Biochemist: How does a binder cover a greasy patch while satisfying the charged and polar groups around it? That is the problem at this site on YhcF, a GntR-family DNA-binding transcriptional regulator from Actinomycetes.

The target sequence is: MLIRIDQTAAEPLYEQVASSVRRAIAVGEAAPGERLPVARDLAASLDLNVHTVLRGYQLLRDEGLIELRRGRGAVVTADASGRGRLQEALRDLVAEARRIGMGATELTALVTKEMH

The starting minibinder, of 93 residues, is: SAIKEIVRLKRRLLAAARRGSMRGVKRNLRKLRRFAKRARKRESKETMSSLKILFIFGVAILADAMEKSGLDTPKNLKEVLRDAEKVLKVLRQ

Predicted structure:
């Protein structure tokens, strides 16, 4: 369970925040319907800029893992646990593709073929 | 508030780790466990969910701080993870 926020890593901090939440969802520590801390509180806890945390939350919303509602904060979506595992797997796949120089067109073709 | 208090306690925990004080790390994890027990009796489920997530992120930062200060021996990491799990167990319930 070693989840790290590393300010010296190449991965942007907002993506590290998103990955940490995504992993918490995938392992069931952040369950559907649970409320995440408001961005200001998480930023204070991590000694990060609030905008970094907000950007991480926005990424999670775009992935369908959380909802962001004015006055209600960030809430884990009803189908997030399966989506969280899928999104984590997808991120790892893209990272490996980039390491070997594979582009999006080729990767998409491979995914399509594999799903048959 | 409980949110402000857990942030304050986590900052003390991280400061102890950054100083290289394993005694300080263990002391502050015990304080966090006592705080979690009090919060469980007084706070809404929504607040407890936030405290849980804040603590999980705090463990991630703690591990990094321990590595940078030379506290990250296998023995120390096992002790910290065990104590962290005790806190998390209270926050889950």
């Amino acid at each position: 369970m070693l989840i790290r926020i590393d300010q010296t890593a190449a991965e942007p901090l907002y993506e590290q925040v998103a990955s940490s939440v995504r992993r918490a969802i995938a392992v069931g520590e952040a369950a559907p319907g649970e409320r995440l801390p408001v961005a200001r509180d998480l930023a204070a806890s991590l000694d990060l800029n609030v905008h970094t945390v907000l950007r991480g939350y926005q990424l999670l919303r775009d992935e369908g893992l959380i909802e962001l509602r004015r006055g209600r904060g960030a809430v884990v979506t009803a189908d997030a646990s399966g989506r969280g595992r899928l999104q984590e797997a997808l991120r790892d796949l893209v990272a490996e593709a980039r390491r070997i120089g594979m582009g999006a067109t080729e990767l998409t073709a491979l995914v399509t073929k594999e799903m048959h | 508030s409980a949110i402000k208090e857990i942030v304050r306690l986590k900052r003390r925990l991280l400061a102890a780790a950054r100083r290289g004080s394993m005694r300080g790390v263990k002391r502050n994890l015990r304080k966090l466990r006592r705080f979690a027990k009090r919060a469980r009796k007084r706070e809404s489920k929504e607040t407890m969910s936030s405290l849980k997530i804040l603590f999980i992120f705090g463990v991630a930062i703690l591990a990094d701080a321990m590595e940078k200060s030379g506290l990250d021996t296998p023995k120390n990491l096992k002790e910290v993870l065990r104590d962290a799990e005790k806190v998390l167990k209270v926050l889950r319930q």

Structural biologist: The binder lays its third helix across the target's hydrophobic Leu36, Pro37, Leu42 and Leu46, which are bordered by Arg4, Glu29, Glu34, Arg35 and Ser45. All structures and binding outcomes here are computed, not measured. Each step mutates the baseline, the best binder so far, and is compared with it.

Biochemist: What happens with Ile6 to Tyr and Ile56 to Leu?

Structural biologist: The modelled interface improves, and both mutations enter the baseline. In helix 1, Tyr6 grazes target Ser45, whereas isoleucine has no consistent partner. In helix 3, Leu56 rests against target Ile3 and Glu29, as its predecessor does. Neither can be credited alone.

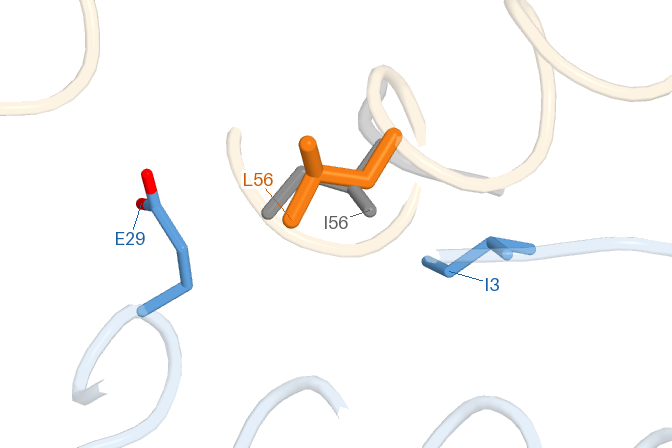
Ile56 to Leu beside target Ile3 and Glu29, with the old side chain gray, the new one orange and target residues blue. The close-ups each come from a single predicted structure, whose polar contacts are dashed; some don't hold up in repeat predictions, and the text doesn't count them.

Biochemist: And Ser49 to Glu, in helix 3?

Structural biologist: Predicted affinity increases, so Glu49 is kept. It preserves the hydrogen bond to the backbone of target Arg35 and adds packing against target Glu34. That packing may outweigh the cost of bringing negative charges together.

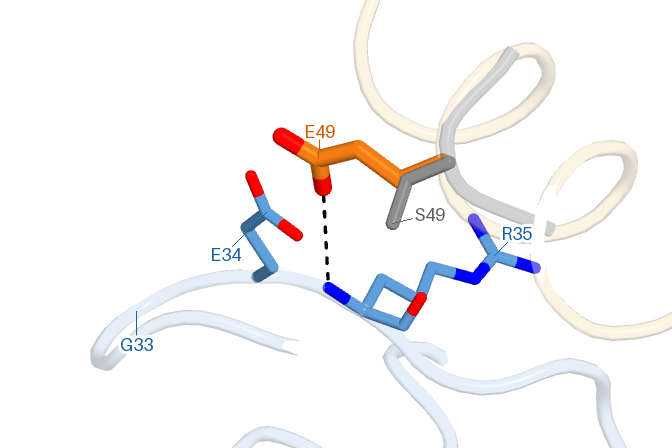
Ser49 to Glu, with target Gly33, Glu34 and Arg35.

Biochemist: What about Glu49 to Arg with Lys52 to His?

Structural biologist: Predicted binding is greatly reduced, and the baseline stands. The variant cannot be placed reliably, so its contacts are unknown. Binder Lys52 normally forms a salt bridge with target Glu34 and a hydrogen bond to the Glu29 backbone, which a shorter, mostly neutral histidine would probably struggle to maintain.

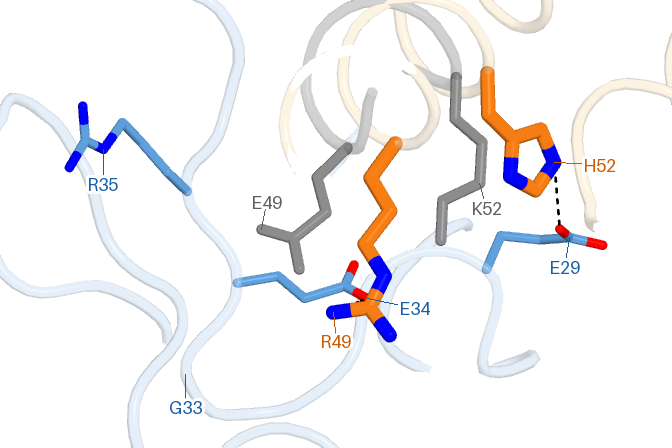
Glu49 to Arg and Lys52 to His, with target Glu29, Glu34 and Arg35.

Biochemist: How do Tyr6 to Phe and Glu46 to Lys fare?

Structural biologist: The pair is predicted to be very harmful and is dropped. Phe6 still brushes target Ser45, while Lys46 puts a positive charge against target Arg35 in place of a negative one. Repulsion is a plausible cause, though this step does not isolate it.

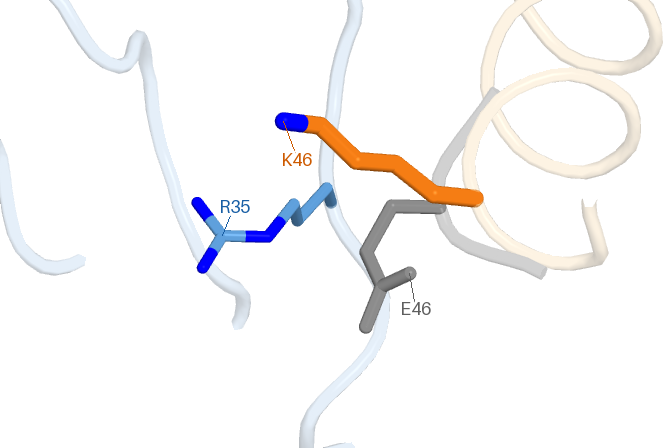
Glu46 to Lys beside target Arg35.

Biochemist: What does Ile53 to Val do?

Structural biologist: Predicted affinity decreases sharply, so isoleucine stays. It nestles against target Ala30, Loop residue Leu36 and Pro37, whereas the valine variant has no dependable binding arrangement. Valine is just one carbon smaller, suggesting that this spot needs to be well filled.

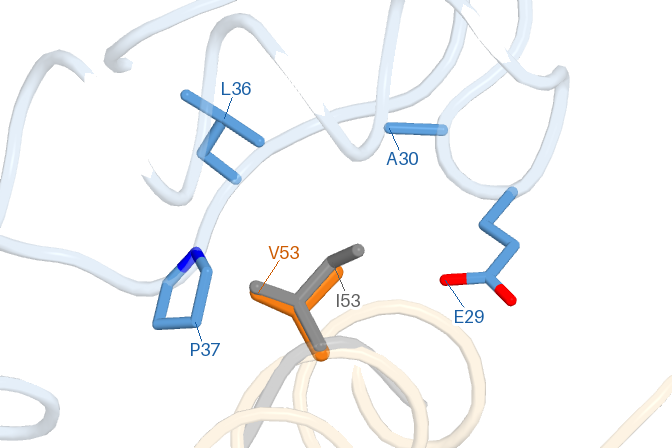
Ile53 to Val, with target Ala30, Leu36 and Pro37.

Biochemist: And Lys10 to Asn with Arg92 to His?

Structural biologist: The modelled interface deteriorates severely, and neither is kept. In the baseline, Lys10 in helix 1 hydrogen-bonds to the backbone of target Ser45, and Arg92 in helix 4 pairs with target Glu29. The shorter replacements may not reach, but the variant's placement is too uncertain to tell.

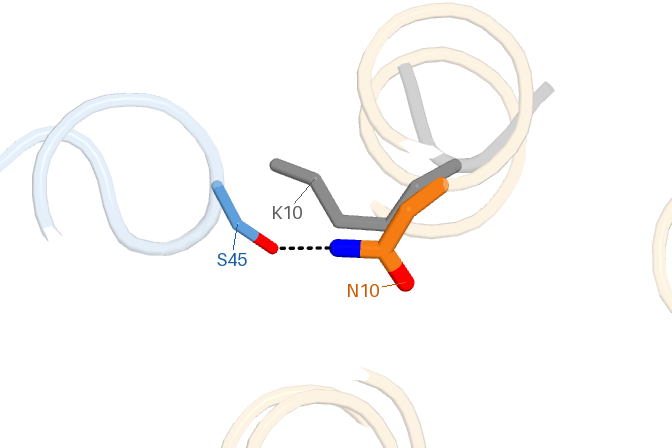
Lys10 to Asn beside target Ser45.

Biochemist: Suppose Ile53 to Val comes with Leu54 to Lys?

Structural biologist: Predicted binding is greatly reduced, and both are discarded. Leu54 normally covers target Pro37 and Leu42, a nonpolar surface unlikely to welcome a charge. But no reliable complex emerges, and Val53 alone does similar damage, so lysine's share is unknown.

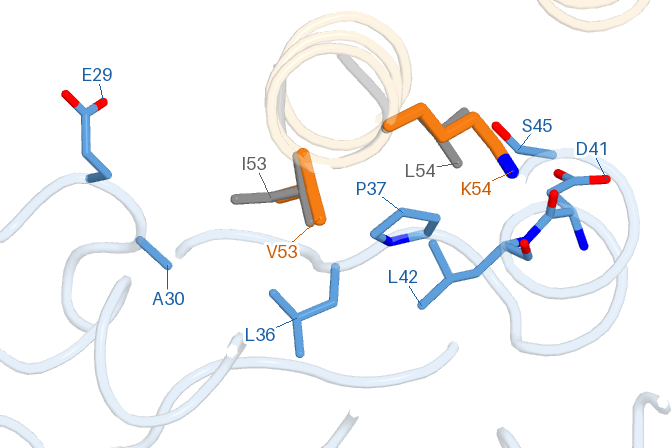
Leu54 to Lys and Ile53 to Val, laid onto the earlier design's pose, with target Ala30, Leu36, Pro37 and Leu42.

Biochemist: What comes of Ala60 to Gly and Ile61 to Gln?

Structural biologist: Predicted affinity increases greatly, and both join the baseline. Gln61 retains isoleucine's packing against target Leu46 and adds a hydrogen bond to the Ser45 backbone. Gly60 only skims target Ile3 and Arg4, where alanine presses on Ile3. Elsewhere, binder Lys10 gains a hydrogen bond to target Ser45, Leu56 reaches target Met1, and Asp64 forms a salt bridge with target Arg4. Removing the methyl may let helix 3 settle differently, but the mutations' contributions cannot be separated.

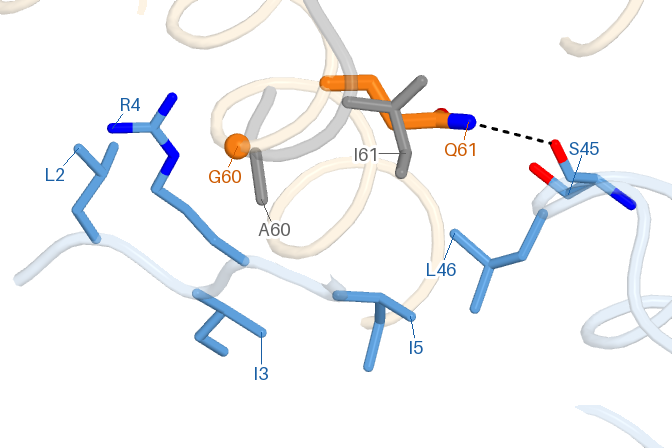
Ile61 to Gln and Ala60 to Gly, with target Ile3, Arg4, Ser45 and Leu46.

Biochemist: How about Ser50 to Thr with Leu54 to Arg?

Structural biologist: This step is predicted to be very harmful, so the baseline holds. Both original residues lie against target Pro37, and the variant finds no convincing position. I suspect the cost of burying arginine's charge, although threonine could contribute.

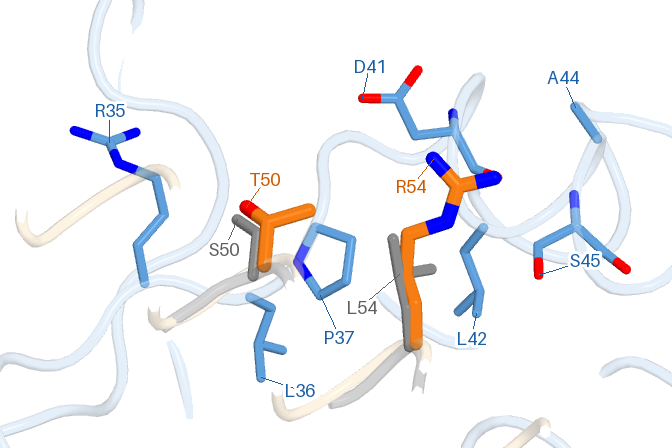
Leu54 to Arg and Ser50 to Thr, laid onto the earlier design's pose, with target Pro37, Asp41 and Leu42.

Biochemist: And Glu49 to Asp with Arg92 to His?

Structural biologist: Predicted binding is reduced, and neither carries forward. Asp49 keeps glutamate's contacts and adds packing against target Arg35. His92 gives up the salt bridge to target Glu29 and merely grazes Glu34, while binder Leu56 loses target Met1. The missing bridge seems the likelier cause.

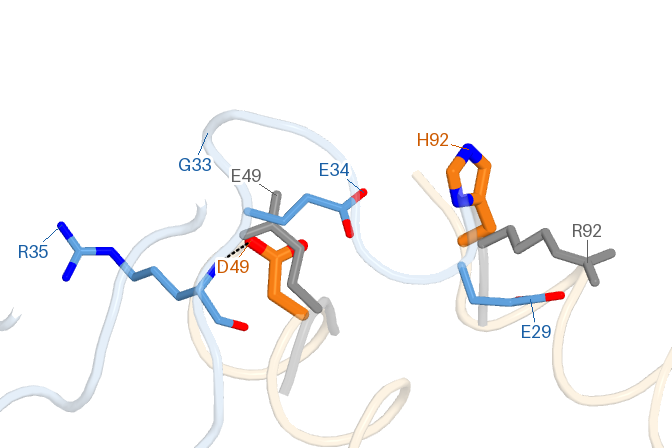
Glu49 to Asp and Arg92 to His, with target Glu29, Glu34 and Arg35.

Biochemist: What follows from Leu54 to Tyr and Ala63 to Val?

Structural biologist: The modelled interface deteriorates badly, so both are dropped. Val63 meets target Leu2 just as alanine does. Tyr54 extends beyond target Pro37 and Leu42 to Asp41 and Ser45, and the binder's Ile3 loses its contact with Asp41. The ring may be crowding helix 1 away.

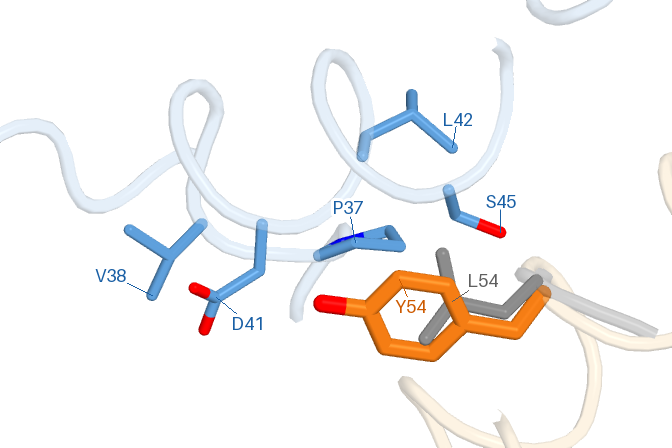
Leu54 to Tyr, with target Pro37, Asp41, Leu42 and Ser45.

Biochemist: What about Ile53 to Phe?

Structural biologist: Predicted affinity decreases, and Ile53 remains. The ring keeps isoleucine's partners and adds target Ala24, but binder Phe57 loses target Val21 and Leu56 loses target Met1. Extra bulk here seems to unseat its neighbours along the helix.

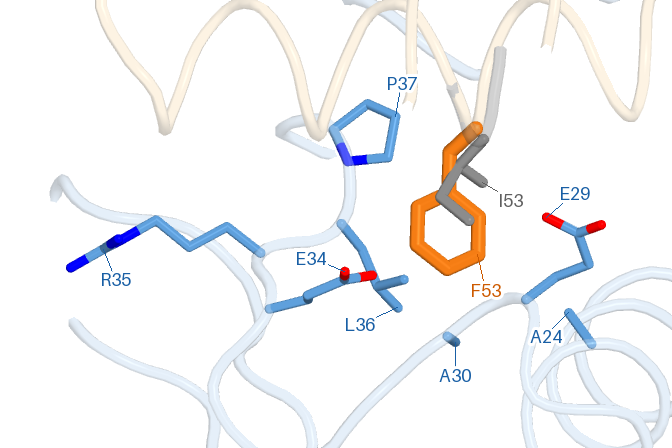
Ile53 to Phe, with target Ala24, Ala30, Leu36 and Pro37.

Biochemist: And Glu49 to Arg by itself?

Structural biologist: It is predicted to be harmful and is not adopted. Arginine still leans on target Glu34 and removes the like-charge pairing, but the hydrogen bond to the Arg35 backbone disappears, as does binder Gln61's bond to target Ser45. Those bonds may matter more than charge matching.

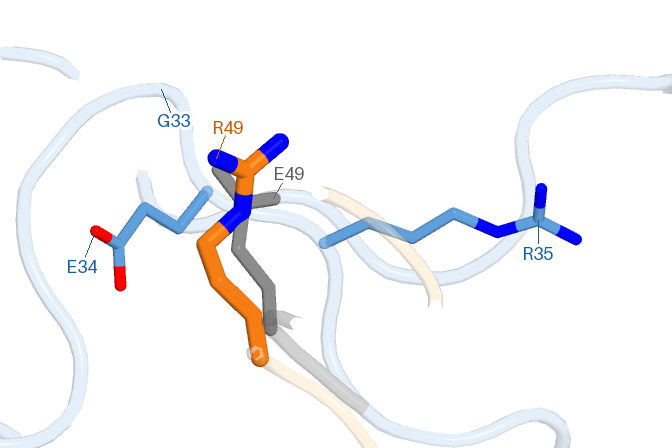
Glu49 to Arg, with target Gly33, Glu34 and Arg35.

Biochemist: How does Glu46 to Asp do with Leu54 to Tyr?

Structural biologist: Predicted binding is greatly reduced, leaving the baseline as it is. Asp46 stays against target Arg35 and gains a salt bridge to Arg72. Tyr54 again spreads onto target Asp41 and Ser45, and binder Ile3 again loses Asp41. The repetition points to tyrosine, though it never appears alone.

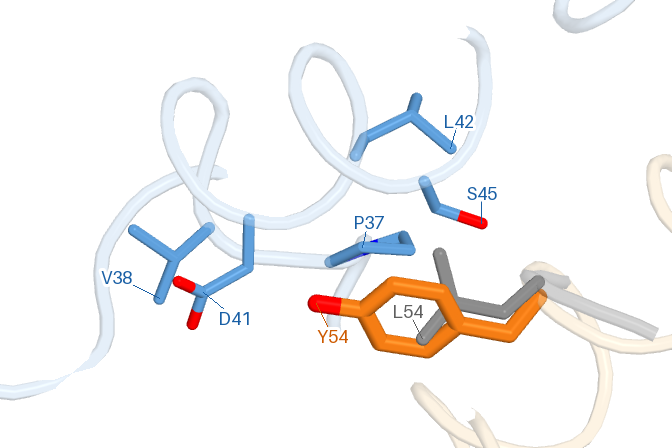
Leu54 to Tyr beside target Pro37, Val38, Asp41, Leu42 and Ser45.

Biochemist: What of Glu49 to Leu with Gly60 to Ala?

Structural biologist: Predicted affinity decreases steeply, and neither is retained. Leu49 touches target Glu34, but its side chain cannot hydrogen-bond to the Arg35 backbone. Ala60 presses on target Ile3 and Arg4, and binder Gln61 loses its bond to target Ser45. That loss also occurs with Arg49 alone, so alanine need not be responsible.

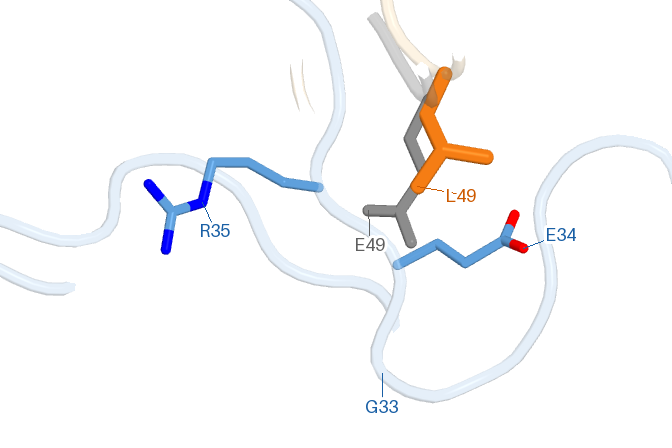
Glu49 to Leu, with target Gly33, Glu34 and Arg35.

Biochemist: And Asp64 to Asn with Glu67 to Ser?

Structural biologist: Predicted binding is essentially unchanged, and the baseline stays. The salt bridges to target Arg4 go, and Ser67 hardly reaches it. However, Asn64 hydrogen-bonds to target Arg4 and the Ile5 backbone, which may compensate.

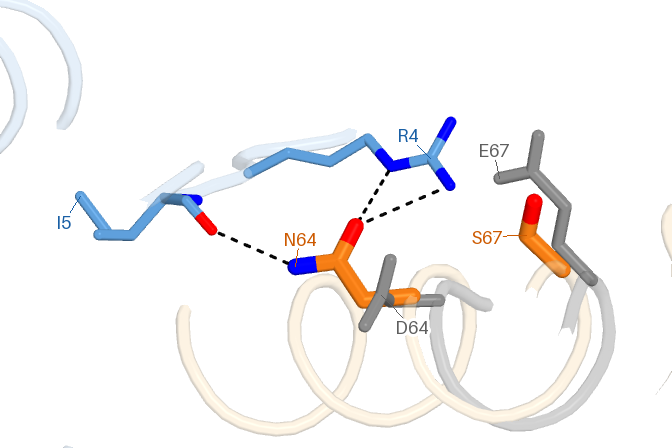
Asp64 to Asn and Glu67 to Ser, with target Arg4 and Ile5.

Biochemist: What does Ser50 to Met do?

Structural biologist: It is predicted to be harmless, with no clear gain, so serine stays. Methionine extends the contact from target Pro37 to Arg35 and Leu36. The contacts do not explain why that brings no benefit.

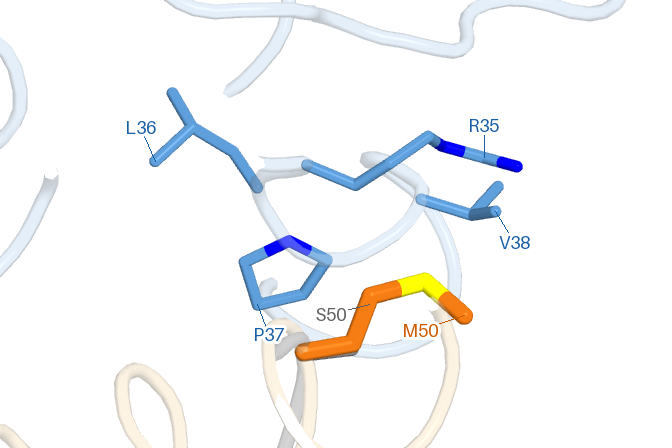
Ser50 to Met, with target Arg35, Leu36 and Pro37.

Biochemist: And Glu46 to Asp with Val59 to Glu?

Structural biologist: The modelled interface deteriorates, and both are left out. Asp46 still lies against target Arg35, and Glu59, like valine, only brushes target Leu2. These contacts offer no explanation.

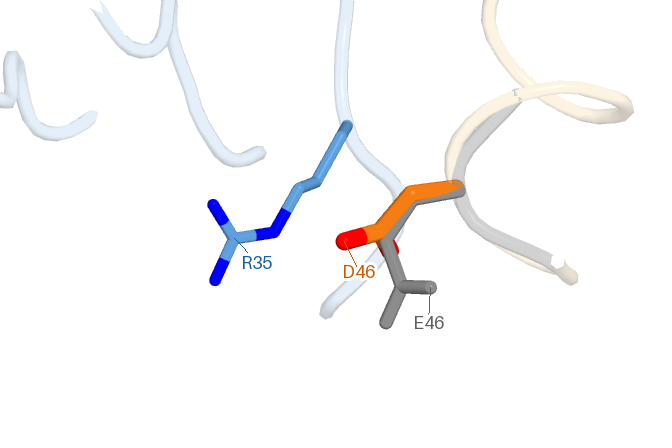
Glu46 to Asp beside target Arg35.

Biochemist: Which design is best overall?

Structural biologist: The one carrying Ile6 to Tyr, Ser49 to Glu, Ile56 to Leu, Ala60 to Gly and Ile61 to Gln. Its predicted binding is greatly improved over the start, and its interface is modelled with confidence.

Its sequence is: SAIKEYVRLKRRLLAAARRGSMRGVKRNLRKLRRFAKRARKRESKETMESLKILFLFGVGQLADAMEKSGLDTPKNLKEVLRDAEKVLKVLRQ

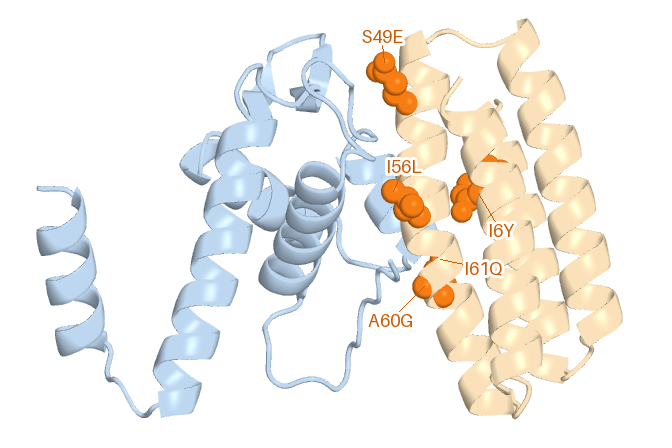
The whole final complex, with the target pale blue, the binder pale orange and side chains that differ from the start as orange spheres.

Biochemist: So what does this target want from a binder?

Structural biologist: The predictions favor a closely fitted hydrophobic face on helix 3. That means isoleucine at 53, where both valine and phenylalanine fare worse, and leucine at 54 against target Pro37 and Leu42. Leu56 and Phe57 complete the face, although Phe57 is never varied. Beside them, Gly60 and Gln61 are favored as a pair.

Around that core, the predictions favor side chains that hydrogen-bond to the target's backbone: Glu49 to target Arg35, Lys52 to target Glu29, and Lys10 and Gln61 to target Ser45. Arg92's salt bridge to target Glu29 also seems worth keeping, though much of this evidence comes from paired mutations. Binder position 50 tolerates methionine, and 64 and 67 accept a neutral polar pair. The models argue against arginine at 49 and, less directly, against a positive charge at 46 or a positively charged or bulky aromatic side chain at 54.